Researcher: The target is a DUF35 domain-containing protein from Chloroflexota.

Target sequence: MAEYDKQLPLITASNRPFWAAAKRHELVVYKCLNCGSAYLQDSDCTTCGGPRMAWVRASGRGRVFTFCVFHQAFHPAWKGDIPYNVAYVKLDEGPLLVSNIVGCERGDISIGMPVEVVFEDITAEVTLPKFRPVK

Starting minibinder: GELRPKRLYIRYDPETGELSLLKVVPASDPYEEPEERVVAVEVQDDGPEGEIDEERLRYIYELVKLHLQ

In silico complex, binder last:
Amino acid sequence: MAEYDKQLPLITASNRPFWAAAKRHELVVYKCLNCGSAYLQDSDCTTCGGPRMAWVRASGRGRVFTFCVFHQAFHPAWKGDIPYNVAYVKLDEGPLLVSNIVGCERGDISIGMPVEVVFEDITAEVTLPKFRPVK
Amino acid sequence: GELRPKRLYIRYDPETGELSLLKVVPASDPYEEPEERVVAVEVQDDGPEGEIDEERLRYIYELVKLHLQ
């Protein structure tokens, strides 16, 4: 198995449930049970201040919020992937998630494009959610 | 707005960690000849001529930071 040498996500106590779910190929969000606002880490609700929060399964769908395409690799592990994109995906549940858009040509990526999650197992311990165009 | 491909030139200050948008095109093309502390990236933009939406620019800065080693 080839070693993965790109940056790994910083996994903390507050976001560990998100990454544990990703390892199971599930996308989860930390949702306020009062107002429905959602987050990617353990926090109090910043919308209504209520303390009742739970990790719940997300739809796995969203839209490209913004992205950029790198034509140079400043981290050496990306040299074989240029030109590559990095994107913020706005999940249907609200949070922004940093990912890569896959399963399409670079020129086909656009702001507002609907996407759905696909999971990429990169180490025994880490699975990354990636996003592909819907339909 | 209209979504248009655009190249941004972003200066990185390693002492402060700050990114800023260069308004003057660099003397060399960072795609072909990378300059220390200047990153060129391709984006989409729906802002006025010569400008990018400020909220979107802040998110683009965060994406660039992740890839500056």

Modeller: Every structure and every effect on binding described here is computed rather than measured.

Researcher: What do L3→E and L63→F do to the binder?

Modeller: They bring a predicted loss, so the start remains the running best. E3 gives up leucine's contact with target I111. F63, in the helix, stays in the hydrophobic patch around target V86 and Y88 but trades target F67 for F70, while binder E62 and L66 lose their packing. The ring may be too bulky, though either mutation could be responsible.

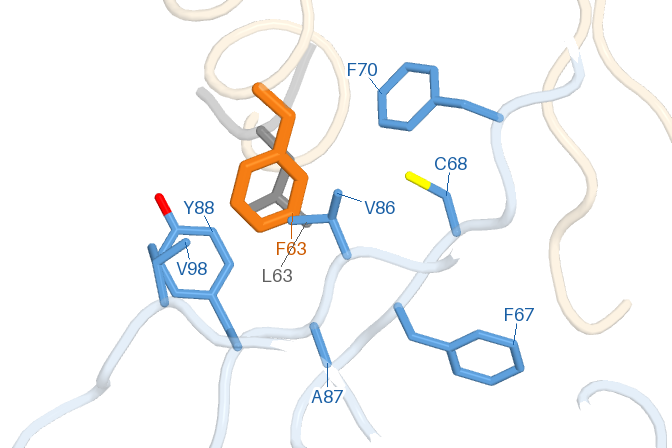
L63→F among target F67, F70, V86 and Y88, with the old side chain gray, the new one orange and target residues blue. Dashes in these pictures mark polar contacts in a single prediction; the text follows the consensus of the predictions, so the two can differ.

Researcher: And R56→N with Y59→R, both in the helix?

Modeller: Computed binding goes up, and the pair joins the running best. R56 hydrogen-bonds to the backbone of target F65 and touches target I111; N56 bonds to target T66 instead. R59 keeps tyrosine's contact with target F65 but exchanges target Y88 and L96 for T66. A short amide may suit that threonine, but neither mutation is tested alone.

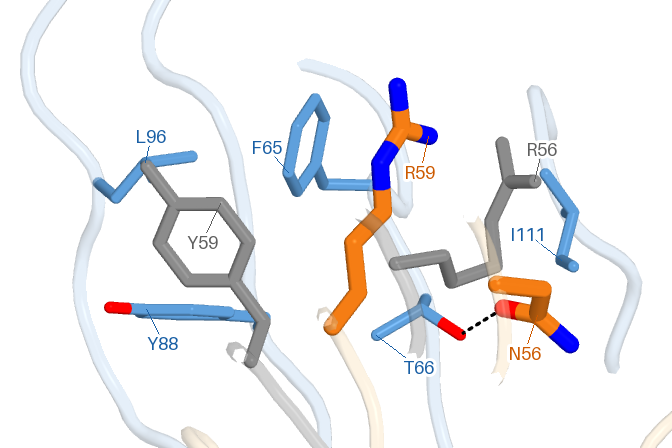
R56→N and Y59→R beside target F65, T66, Y88, L96 and I111.

Researcher: What about Q44→Y, in the third strand?

Modeller: That is predicted to bind more weakly and is dropped. Q44 lies against target F67, S110 and I111 and hydrogen-bonds to the I111 backbone. Tyrosine retains only F67, probably because its ring cannot reproduce that polar fit.

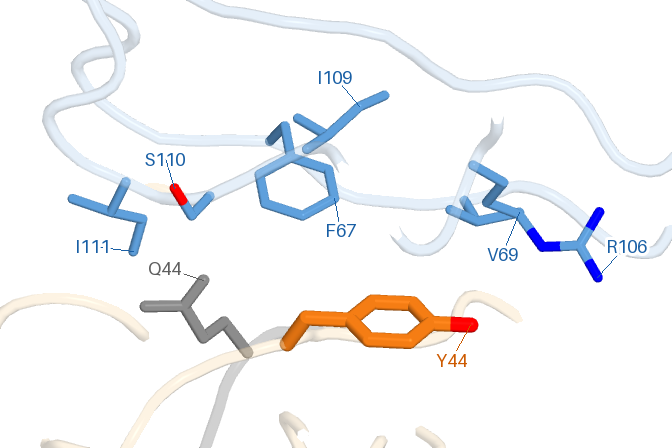
Q44→Y near target F67, S110 and I111.

Researcher: On the same strand, E42→Y?

Modeller: A large predicted loss, so E42 stays. Glutamate pairs backbone to backbone with target V69 and hydrogen-bonds to target H71. The variant cannot be placed reliably on the target, leaving no new contacts to interpret.

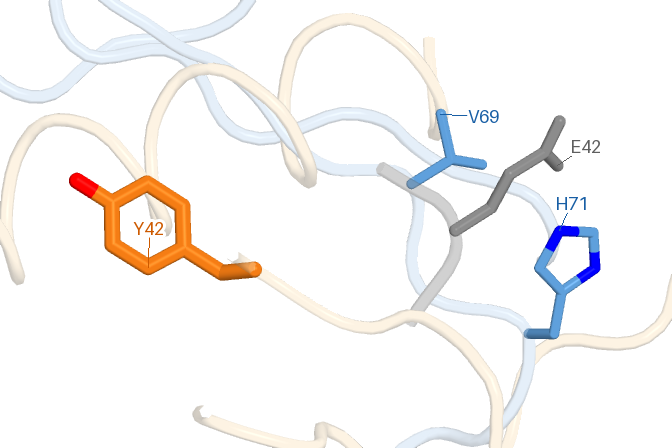
E42→Y, laid onto the earlier design's pose, with target V69 and H71.

Researcher: How does Q69→N fare at the binder's tail?

Modeller: Computed binding is essentially unchanged, and Q69 stays. It only grazes target Q7, so there seems little to lose when the shorter asparagine finds no lasting partner.

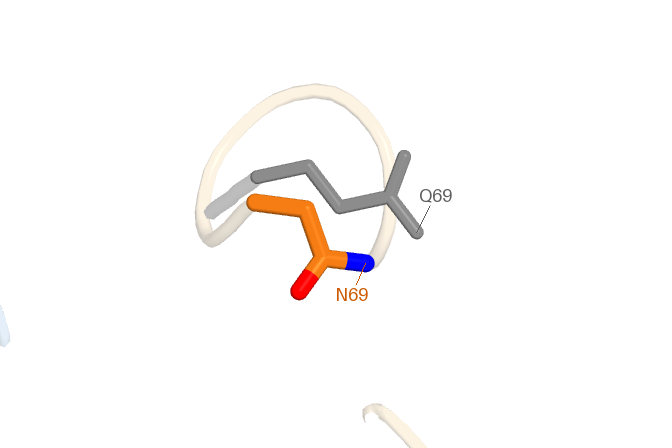
Q69→N, with no target residue close enough to be drawn.

Researcher: Next, L63→M with H67→W in the helix?

Modeller: Computed binding goes down sharply, and neither is kept. M63 gains target C68 but loses target T66 and V98. W67 keeps histidine's packing partners and gains a backbone hydrogen bond to target Q7, but loses the bond to target Y84. Binder V41, E62 and E42 also lose contacts, suggesting that the pair unsettles both helix and strand.

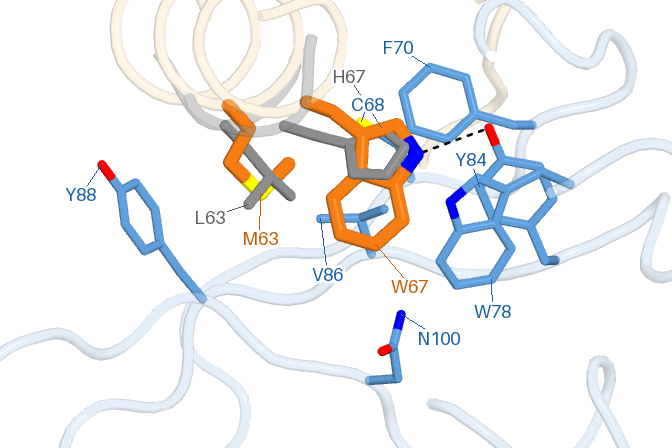
L63→M and H67→W among target C68, F70, W78, Y84, V86 and Y88.

Researcher: What happens with E42→F and L63→V?

Modeller: The design is predicted to bind far more weakly and is set aside. No trustworthy pose emerges. Phenylalanine lacks glutamate's polar end for target H71, and valine may underfill leucine's patch, but their effects cannot be separated.

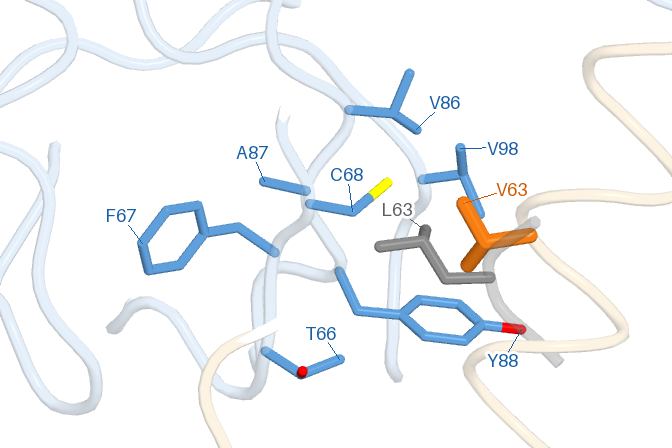
L63→V with target T66, F67, V86, A87, Y88 and V98.

Researcher: And R37→K with I60→R?

Modeller: This step gives a large predicted loss, so the running best stands. Loop residue 37 skims target F74 either way. I60 lightly touches target T66 and C68, whereas R60 bonds to T66 and rests on C68. Binder N56 loses its own bond to that threonine, and binder E62 leaves target Y88. Arginine may be displacing a useful partner.

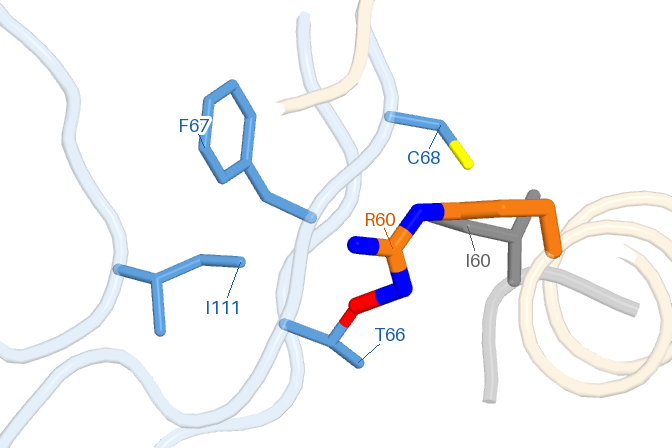
I60→R near target T66, F67, C68 and I111.

Researcher: What of E42→L with N56→Y?

Modeller: Computed binding falls steeply, and both are discarded. The original residues hydrogen-bond to target H71 and T66, respectively. Losing those bonds could matter, but the variant's placement is too uncertain to tell.

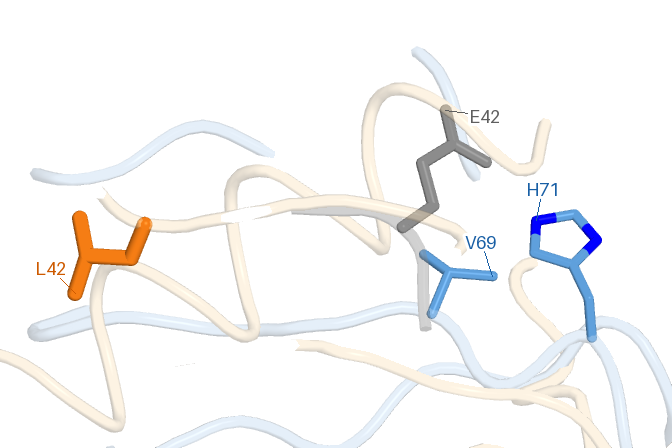
E42→L, laid onto the earlier design's pose, with target V69 and H71.

Researcher: What does R37→G do?

Modeller: It yields a predicted gain and enters the running best. Arginine's faint contact with target F74 disappears, while binder Q44 gains a hydrogen bond to target S110. A more flexible loop may let the following strand settle, though the local contacts do not explain the gain.

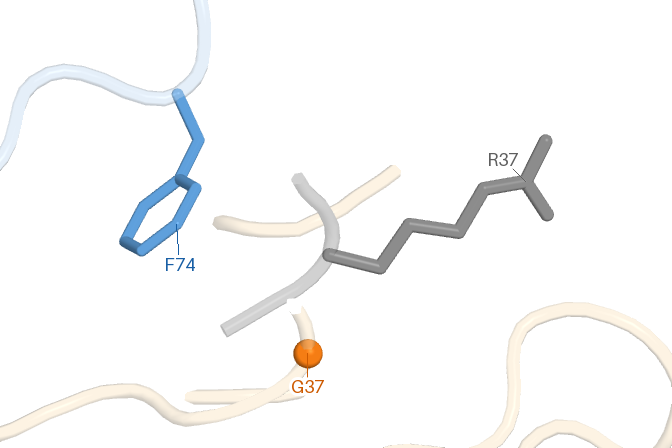
R37→G beside target F74.

Researcher: How about P34→T with Q69→L?

Modeller: Computed binding goes down, so neither carries forward. P34 rests against target Q72, which threonine hardly reaches. Residue 69 swaps a glancing contact with target Q7 for one with target H75, and binder Q44 loses its bond to target S110. Proline's rigidity may help shape the loop, but this step does not isolate it.

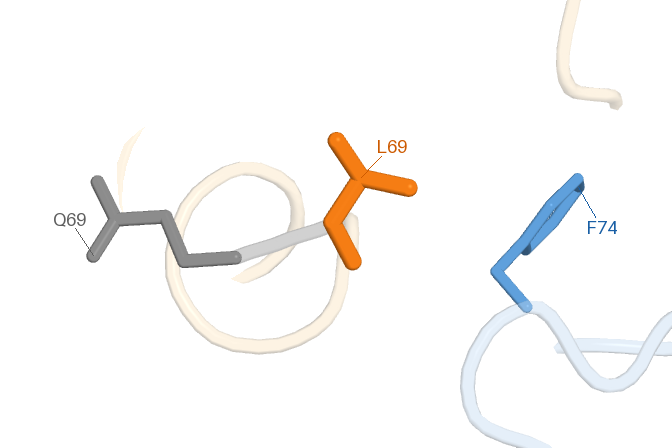
Q69→L near target F74.

Researcher: And Y31→F?

Modeller: The prediction is about level, and Y31 remains. This loop tyrosine only brushes target H71 and Q72, and phenylalanine still brushes H71, so the hydroxyl appears to matter little.

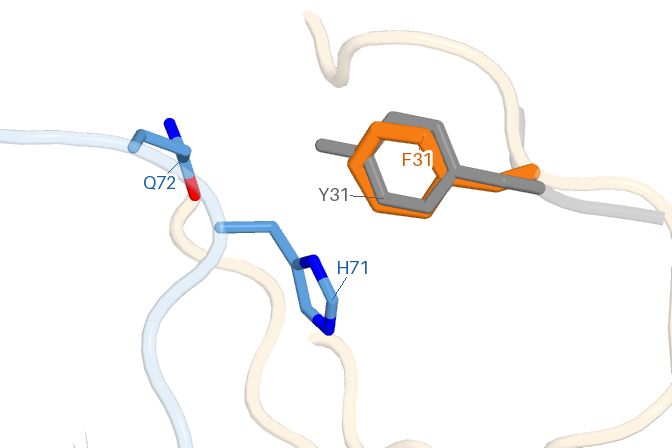
Y31→F with target H71 and Q72.

Researcher: Back in the helix, R59→L?

Modeller: It is predicted to bind about as tightly, and R59 stays. Leucine keeps the packing against target F65 and Y88 and adds target T66, while binder E62 loses its hydrogen bond to target Y88. Position 59 apparently does not require a positive charge.

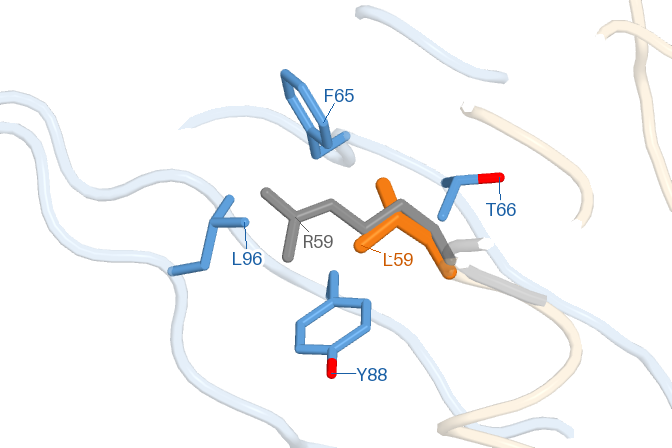
R59→L among target F65, T66, Y88 and L96.

Researcher: What comes of V64→I?

Modeller: A predicted loss, so valine stays. Isoleucine reaches target F74 as well as F70, and the binder gains contacts with target H71 and Q72. However, binder V41, Q44 and R59 lose interactions with target C68, S110 and Y88, respectively. The extra bulk may tip the binder toward one end of the site.

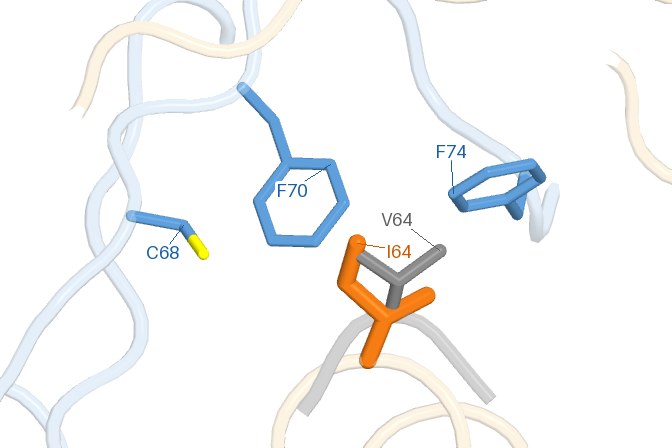
V64→I near target C68, F70 and F74.

Researcher: What about E42→Y combined with H67→R?

Modeller: The pair is predicted to bind more weakly and is not kept. Y42 preserves backbone pairing with target V69 and packing against target H71, but loses the H71 hydrogen bond. R67 adds target F74 to its aromatic neighbours yet loses the bond to target Y84. Binder V41, E62 and L63 also shed contacts, although L63 picks up target T66. Packing seems not to make up for the missing bonds.

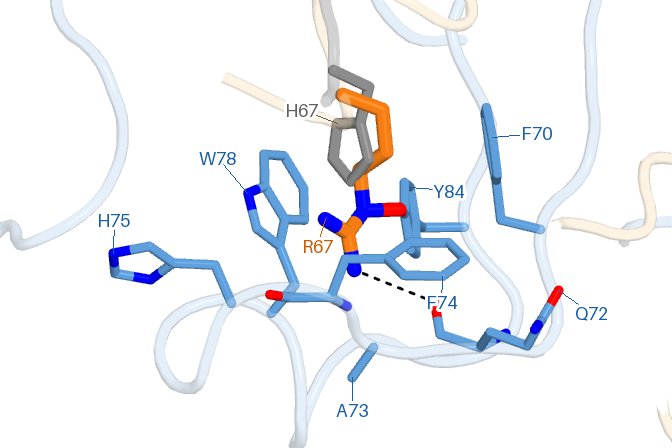
H67→R among target F70, F74, W78 and Y84.

Researcher: And Q44→E with H67→Q?

Modeller: This design is predicted to bind more tightly and becomes the running best. E44 keeps glutamine's packing and its bonds to target S110 and the I111 backbone, losing the one to the target I109 backbone. Q67 retains the bond to target Y84, trades target W78 for V86, and adds a backbone hydrogen bond to target H75. Both preserve polar contacts, and either could account for the gain.

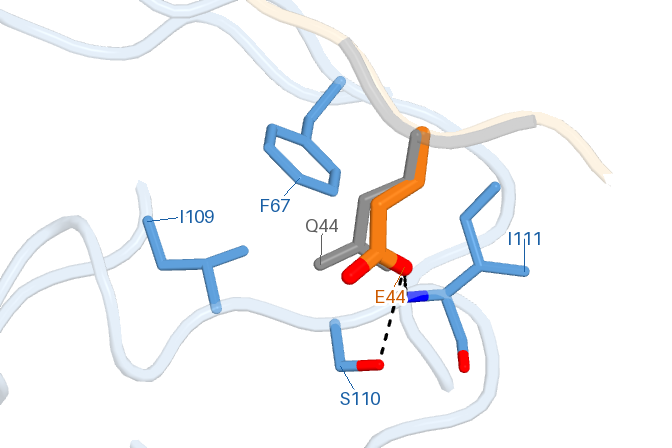
Q44→E beside target F67, I109, S110 and I111.

Researcher: Which design is best overall?

Modeller: The one carrying R37→G, Q44→E, R56→N, Y59→R and H67→Q. It shows a large predicted gain over the start, with a confidently modelled interface.

Final sequence: GELRPKRLYIRYDPETGELSLLKVVPASDPYEEPEEGVVAVEVEDDGPEGEIDEENLRRIYELVKLQLQ

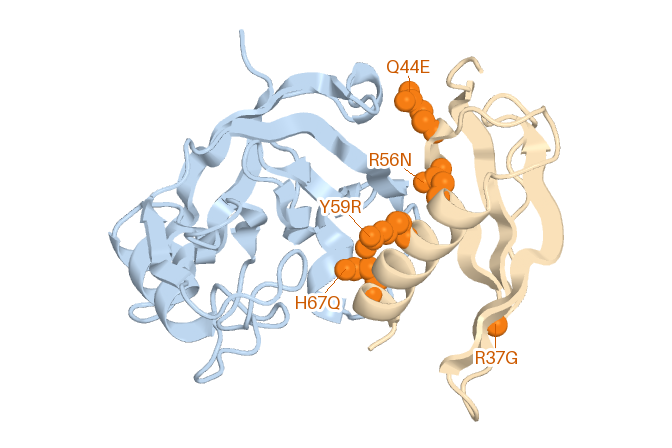
The whole final complex, with the target pale blue, the binder pale orange and side chains that differ from the start as orange spheres.

Researcher: So what does this target want from a binder?

Modeller: The predictions favor a strand paired with target V69, beside a helix covering the target's hydrophobic sheet. On the strand, they favor glutamate at 42, bonding to target H71, and glutamate or glutamine at 44, bonding to target S110 and I111. Glycine suits position 37 in the preceding loop.

In the helix, they favor leucine at 63 in the patch around target V86 and Y88, valine at 64 against target F70, and polar residues such as N56 and Q67 for target T66 and Y84. The evidence for 56, 63 and 67 comes only from paired mutations. Position 59 accepts arginine or leucine against target F65.

They argue against aromatic or hydrophobic replacements at 42, tyrosine at 44, and added bulk in the helix that wins a local contact at the expense of others.